Side-chain substitutions in a minibinder against a Raineyella hemerythrin domain-containing protein

The binder covered a largely helical surface of a hemerythrin domain-containing protein from Raineyella, where a patch rich in methionine and other nonpolar residues was bordered by charged side chains. All structures and all changes in binding were predicted by computation, and none was checked by experiment.

Target sequence: MVERTIVPILEAEHQLIDEDIERFASGSISVEEFRRSMDLLRRHIYVEEAMMFPQLREAGLMMPIMVMEREHGEIWGLLDALDAEIADDSASTDVSKNLEALTTLLASHNAKEEPIVYPVTTTALSDFDAQVVKDFLASGTMPYGWTCAKAT

Starting binder sequence: RRLDRLLTEDELDRLVDIVVDDPDFDPDDFPDEIRDALRRFGDDEYPDFLVENGPDFNRLYERYLAQFGGDEAAARAALREILRENFDQYVLLN

Folding the sequences together gives this model.
């Protein structure tokens, strides 16, 4: 049986991303470091929607996945806004507002996802699928141009 | 209150019937008492929410039916528990 190793990896990504948002807000990391962390967040969403959620829905987890996808769309919109605003030196107030919104949304999102969605992966993913996810988390690259299901 | 937003046993039984017996899953075909019950979860959003996921629930029922060798009662009971869990979790998430 596949050990439940993907959940700790996903949760560690949550923690790293949260920490980097805080560090960026305090001026402790560069724009380039922040963009890499936000790219990690986009890849994190890709892994969930492309490689995990179809199997979770097949196992009967429908309405929670719909909520997660809706919130992914909101996160994606904030990431797009931040990308544009950071490139524009005159948009510093908008950056602060959107960082605060992202922090609040991720905290609520992750607090629901971790206890409700992630535990289902231990039974819903085959050993093969869990290994594919694990390998992708270690070294995979998100397809160029992919956007999450509810991105506007 | 959140307790007012939980499905009753009768409401749950009616949703199982809709998922199993109405392959179109058309919200205009929902019985009025089901529409009224779903409004406790939030306005018209719940009919749209259920319609969006209804075909997937029906597909799941068909898979249970195959797994149980055509035993409809067993497949309906499995679907019933899945629907209960989904609606309970949706209340917690919102």
């Amino acid at each position: 049986m596949v050990e439940r190793t993907i959940v700790p990896i996903l949760e560690a990504e949550h923690q790293l991303i949260d920490e980097d948002i805080e560090r960026f807000a305090s001026g402790s990391i560069s724009v380039e470091e922040f963009r890499r962390s936000m790219d990690l967040l986009r890849r994190h969403i890709y892994v969930e929607e492309a490689m995990m959620f179809p199997q979770l829905r097949e196992a009967g987890l429908m309405m929670p996945i719909m909520v997660m996808e809706r919130e992914h769309g909101e996160i994606w919109g904030l990431l797009d806004a931040l990308d544009a605003e950071i490139a524009d030196d005159s948009a510093s107030t908008d950056v602060s507002k959107n960082l605060e919104a992202l922090t609040t949304l991720l905290a609520s999102h992750n607090a629901k996802e971790e206890p409700i969605v992630y535990p289902v992966t231990t039974t819903a993913l085959s050993d093969f699928d869990a290994q594919v996810v694990k390998d992708f988390l270690a070294s995979g690259t998100m397809p160029y141009g992919w956007t999450c299901a509810k991105a506007t | 209150r959140r307790l007012d937003r939980l499905l009753t046993e009768d409401e749950l039984d009616r949703l199982v019937d809709i998922v199993v017996d109405d392959p179109d899953f058309d919200p205009d075909d929902f019985p009025d008492e089901i529409r009224d019950a779903l409004r406790r979860f939030g306005d018209d959003e719940y009919p749209d929410f259920l319609v969006e996921n209804g075909p997937d629930f029906n597909r799941l029922y068909e898979r249970y039916l195959a797994q149980f060798g055509g035993d409809e009662a067993a497949a309906r009971a499995a679907l019933r528990e899945i629907l209960r869990e989904n609606f309970d979790q949706y209340v917690l998430l919102n």

The target's patch comprised M62, M63, P64, M66, V67 and I116, with the G60 loop beside it and R57, E58, R70, K112 and K150 around it. The 94-residue binder met this surface with helices 3 and 4 and its terminal N94. Each variant was compared with its parent, the best design up to that point. Substitutions always refer to the binder.

R63→H with Q89→M was predicted to weaken binding. In helix 3, R63 had donated a hydrogen bond to the backbone of target E58, whereas the shorter histidine made no lasting contact. In helix 4, M89 kept the glutamine's contact with target P64 and added L61. The lost hydrogen bond may have outweighed this gain.

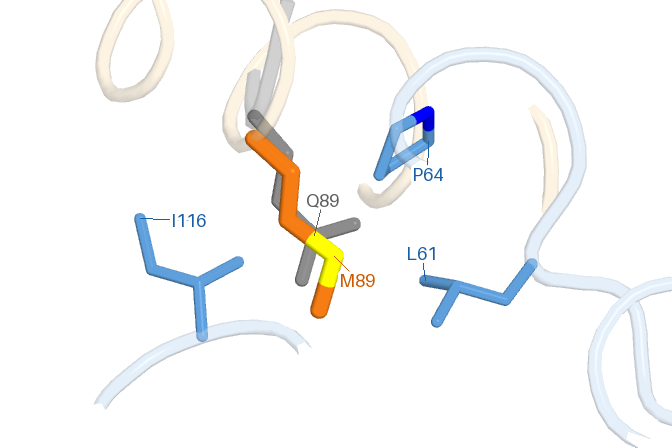
Q89→M beside target L61, P64 and I116, with the old side chain in gray, the new one in orange and target residues in blue. Throughout, dashed lines are the polar contacts of just the one model drawn; only those that persist from model to model count as bonds in the text.

D56→E with F57→W, both in helix 3, left the modelled interaction about the same. E56 preserved the salt bridge to target R57, and both new side chains still lay against target M62, although binder N53 lost touch with it. A longer acid and a larger aromatic ring thus appeared to be tolerated together. The pair was not retained.

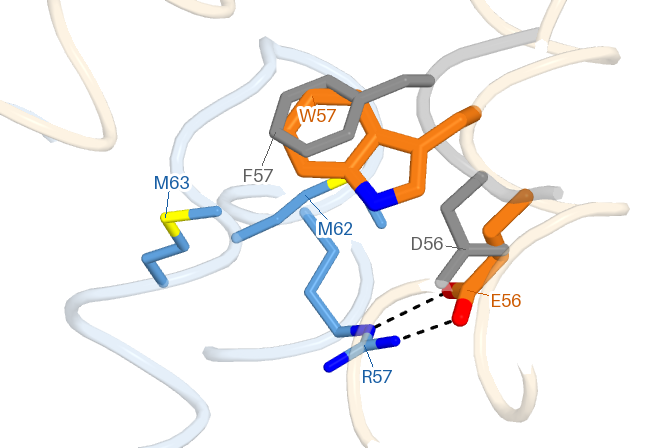
D56→E and F57→W with target R57, M62 and M63.

F57→I with R63→P was strongly disfavored by the calculation. The variant could not be placed reliably on the target, so its contacts were unknown. Isoleucine removed the ring that had rested on target M62, while proline removed the side chain bonded to target E58 and may also have distorted helix 3.

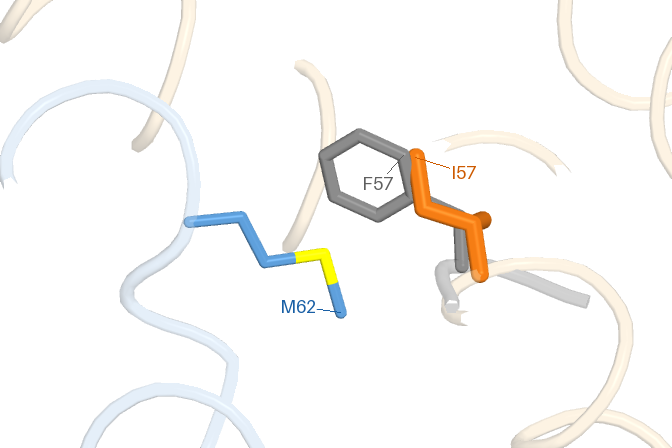
F57→I near target M62.

E52→K with R63→H was inferior by the score. Binder E52, in helix 3, had formed a salt bridge with target K150, and lysine instead put two positive charges close together. H63 again failed to replace the hydrogen bond to the backbone of target E58. Either change could have accounted for the decline.

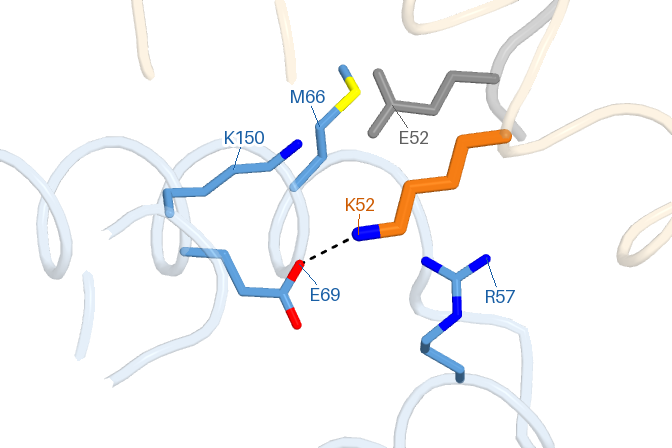
E52→K with target R57, M66, E69 and K150.

With L50→V and Q89→L, the modelled interaction became stronger, and this variant became the parent. Position 50, in helix 3, had no persistent target contact before or after. L89 lay against target P64 as glutamine had, and a nonpolar side chain plausibly suited the proline ring better than an amide. The individual contributions were not separated.

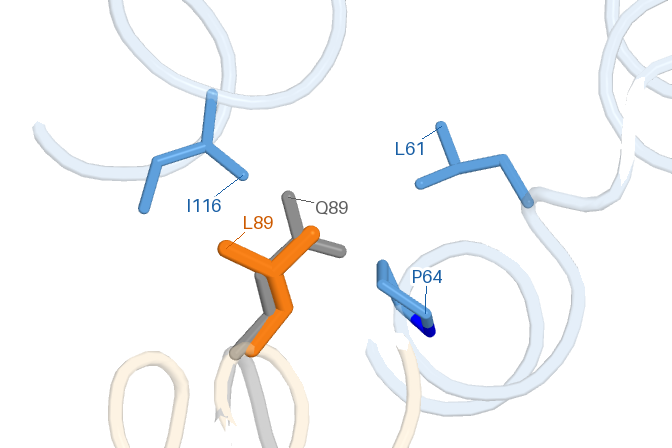
Q89→L with target L61, P64 and I116.

R59→Y with L93→Y was expected to hurt binding severely, and no dependable binding mode emerged. Binder R59, in helix 3, had not engaged the target consistently. L93, at the end of helix 4, had nestled among target P64, V67, K112 and I116, with its backbone hydrogen-bonded to K112. Tyrosine may have been too bulky for that space.

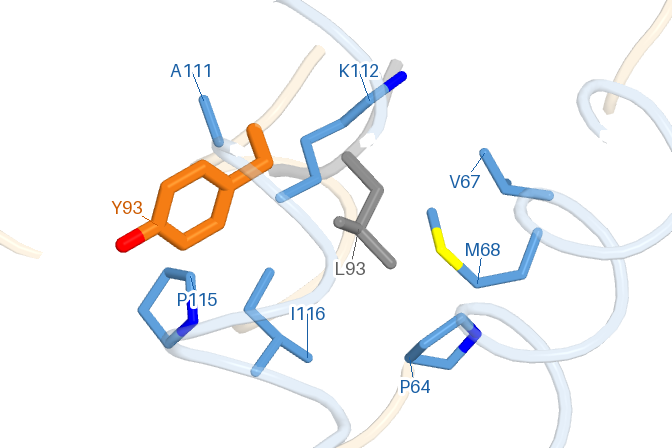
L93→Y among target P64, V67, M68, A111, K112, P115 and I116.

F57→Y with L93→I made the modelled interaction much weaker and shifted the binder on the target. Y57 lost the phenylalanine's contacts with target M62 and M63. I93 retained only target V67 and lost the backbone hydrogen bond. Binder N53 and D56 also left M62, and binder F87 left M63. New contacts from binder P55, Y64 and I82 to target G60, A59 and L61, respectively, did not compensate. A hydroxyl beside the methionines, or branching close to the backbone at position 93, may have spoiled the fit.

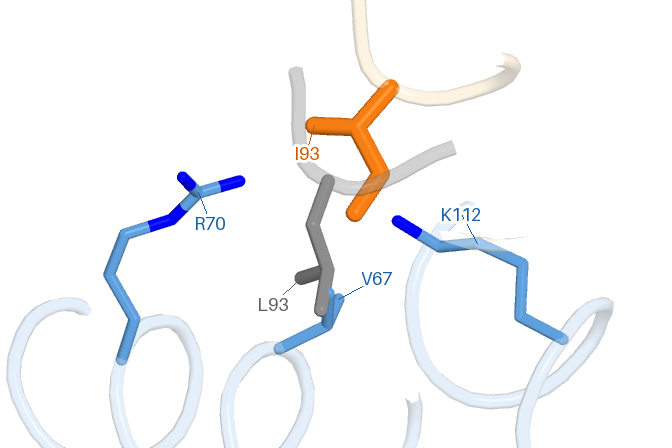
L93→I with target V67, R70 and K112, showing the old binder superimposed on the new pose.

The calculation also heavily disfavored F57→H with L93→V, for which the binder's placement was uncertain. Histidine offered a smaller, more polar ring to target M62 and M63, and valine had less reach than leucine toward the pocket between target P64 and I116. Two nonpolar anchors were probably compromised at once.

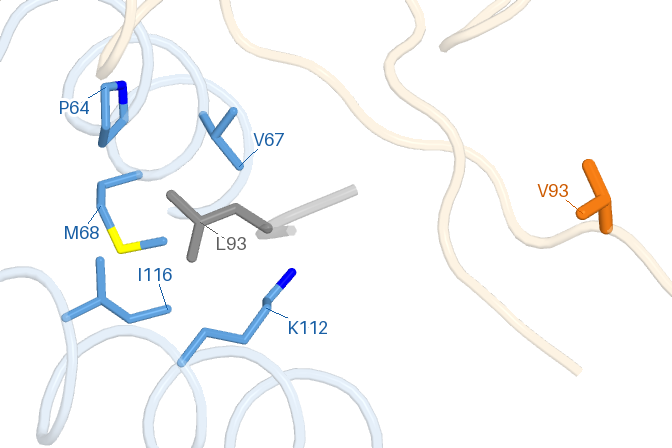
L93→V with target P64, V67, M68, K112 and I116, showing the variant superimposed on the parent's pose.

R63→L with L93→Y was predicted to weaken binding greatly and yielded no trustworthy model of the complex. Leucine could not donate the arginine's side-chain hydrogen bond to target E58. Tyrosine at position 93 had now accompanied two large declines, consistent with crowding of its pocket, though it was never tested alone.

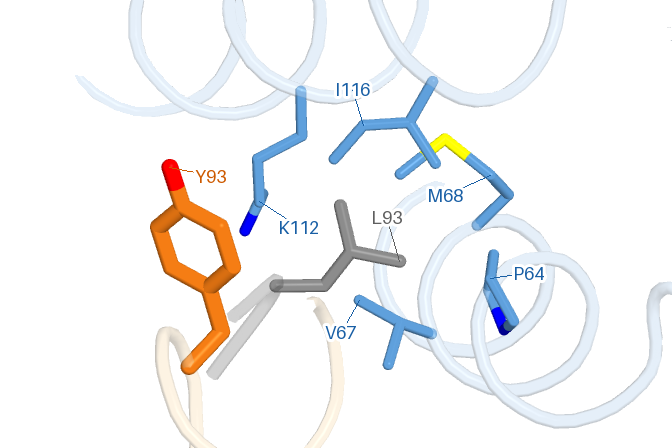
L93→Y with target P64, V67, M68, K112 and I116.

Y46→M with F49→A, both in helix 3, was superior by the score and was carried forward. Y46 had made no regular target contact, whereas the flexible M46 reached target M63. A49 still touched target M66 despite the loss of the ring. The new methionine contact may have extended the nonpolar interface, but the smaller residue at 49 could also have contributed.

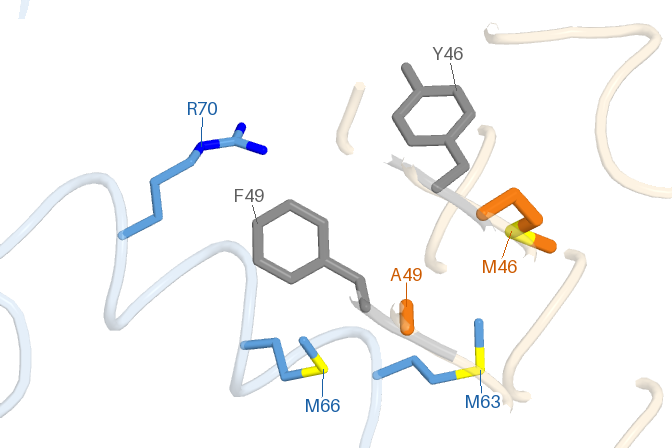
F49→A and Y46→M with target M63, M66 and R70.

I82→Q with L93→Q, both in helix 4, was far inferior by the score, and its position on the target remained unresolved. I82 had rested against target G60, and L93 had occupied the pocket lined by target P64, V67 and I116. Polar amides were probably poor replacements at these sites, since burying them is costly without hydrogen-bond partners.

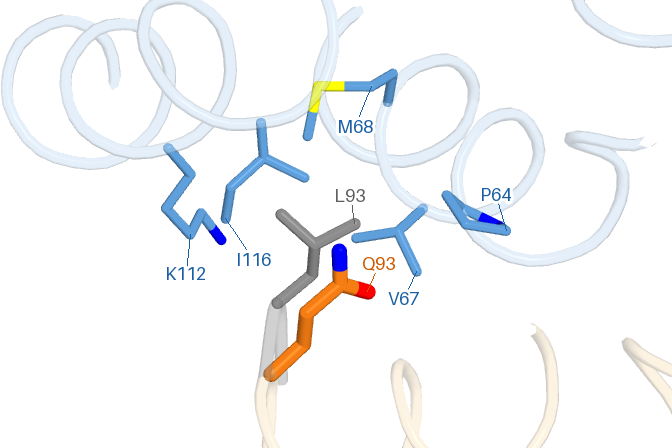
L93→Q with target P64, V67, M68, K112 and I116, showing the variant overlaid on the parent's pose.

F87→V with L93→M had little effect on predicted binding, and the parent was kept. V87, in helix 4, still touched target M63. M93 preserved all the leucine's contacts, including the backbone hydrogen bond, and added target M68, suggesting that a flexible nonpolar chain could fit. Elsewhere, binder M46 lost target M63 and binder L92 lost target I116, which may have offset any gain.

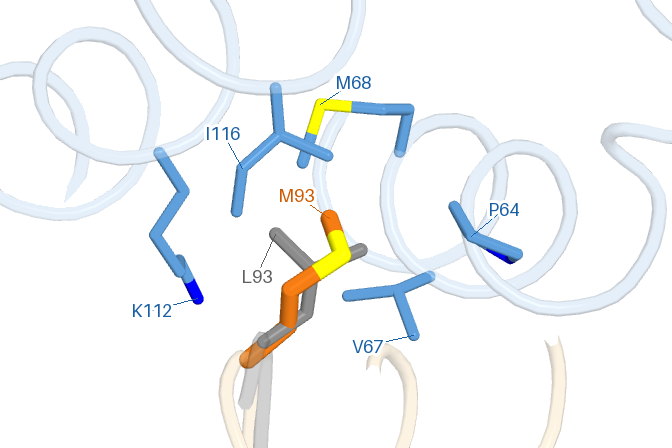
L93→M with target P64, V67, M68, K112 and I116.

N53→A with D56→E was predicted to strengthen binding and supplied the next parent. N53 had hydrogen-bonded to target R57 and touched M62, whereas alanine only grazed target M62, M63 and M66. E56 maintained the salt bridge to R57 and the contact with M62, while binder A49 lost target M66. The contacts did not explain the gain. Because D56→E had earlier been part of a neutral pair, alanine's preference for helices was one possible factor.

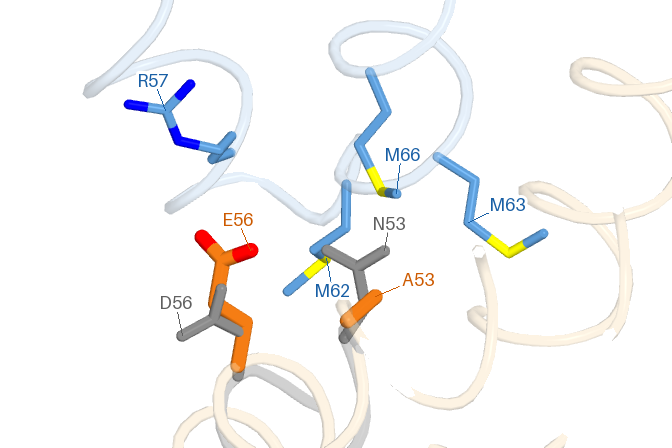
N53→A and D56→E with target R57, M62, M63 and M66.

T8→S with P27→V was essentially neutral in the calculation and was not adopted. Both positions lay in binder loops and lacked sustained target contacts before and after. Binder L93 gained target M68 and binder I82 lost target G60, with no clear net effect.

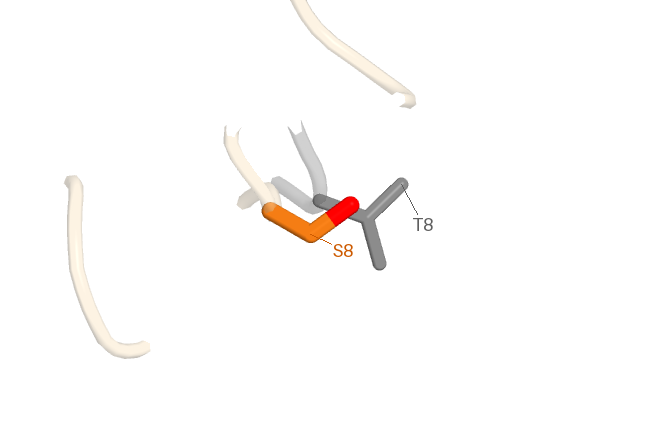
T8→S, with no target residue near enough to be drawn.

N86→R with L92→K, both in helix 4, sharply weakened the modelled interaction and left no credible binding geometry. N86 had hydrogen-bonded to the backbone of target G60, M62 and M63 while touching M63 and P64. A long arginine was unlikely to reproduce this compact network. Lysine also introduced a charge where L92 had met the nonpolar target I116.

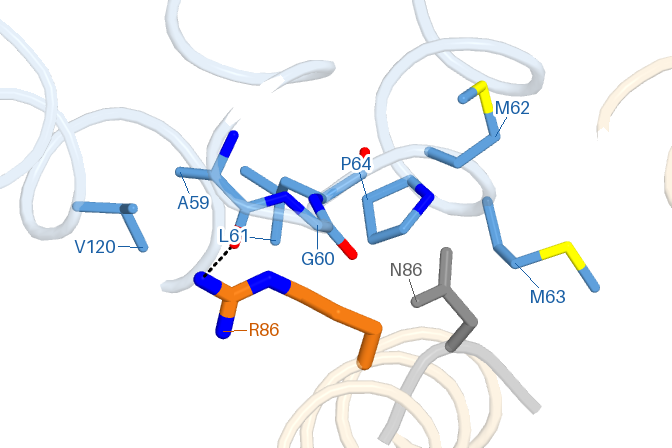
N86→R with target A59, G60, L61, M62, M63, P64 and V120.

R14→L with L93→M was disfavored by the calculation. Position 14, in helix 1, had no stable target contact in either form. M93 again kept the leucine's contacts and added target M68, and binder L89 gained target I116. However, binder M46, N86 and N94 lost nonpolar contacts with target M63, P64 and V67, respectively. Since L93→M had also appeared in a neutral variant, the decline could not be assigned to it alone.

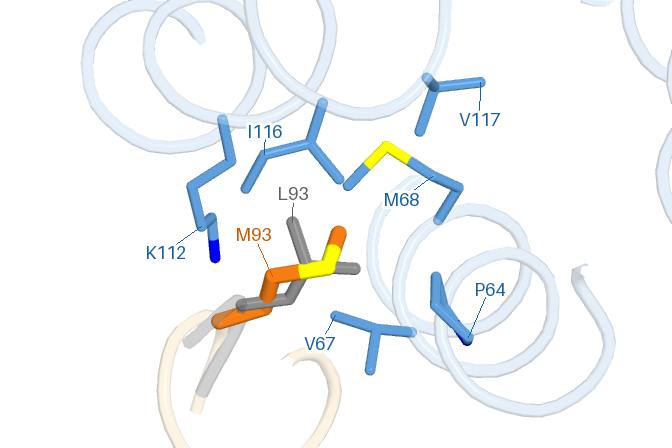
L93→M with target P64, V67, M68, K112, I116 and V117.

The best design overall carried Y46→M, F49→A, L50→V, N53→A, D56→E and Q89→L. It was predicted to bind far more strongly than the starting binder, and its interface was modelled with confidence. In this model, binder V50 had joined M46 against target M63.

Final binder sequence: RRLDRLLTEDELDRLVDIVVDDPDFDPDDFPDEIRDALRRFGDDEMPDAVVEAGPEFNRLYERYLAQFGGDEAAARAALREILRENFDLYVLLN

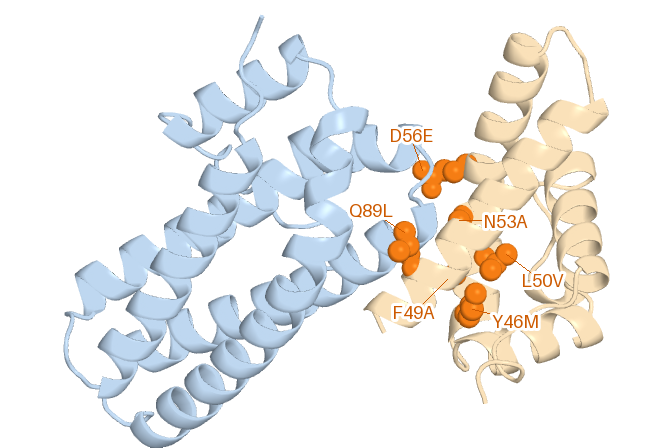
The final complex, with the target in pale blue, the binder in pale orange and side chains that differ from the start as orange spheres.

Taken together, and allowing that substitutions were always tested in pairs, the predictions favored a nonpolar cover over target M62, M63, P64, V67 and I116. On the binder, this meant a large hydrophobic aromatic at 57 (phenylalanine or possibly tryptophan), leucine at 93 with methionine as the only near match, and nonpolar side chains at 46, 50, 82, 87, 89 and 92, alongside the untested L60 and Y90. Alanine was sufficient at 49 and 53. The favored polar contacts came from binder N86 to the backbone of target G60, M62 and M63, binder R63 to the backbone of target E58, and acids at binder 52 and 56 to target K150 and R57. Binder N94, also untested, kept its hydrogen bond to target R70. The predictions argued against tyrosine, glutamine or β-branched residues at 93, against isoleucine, tyrosine or histidine at 57, against a positive charge facing target K150, and against replacing binder R63 or N86.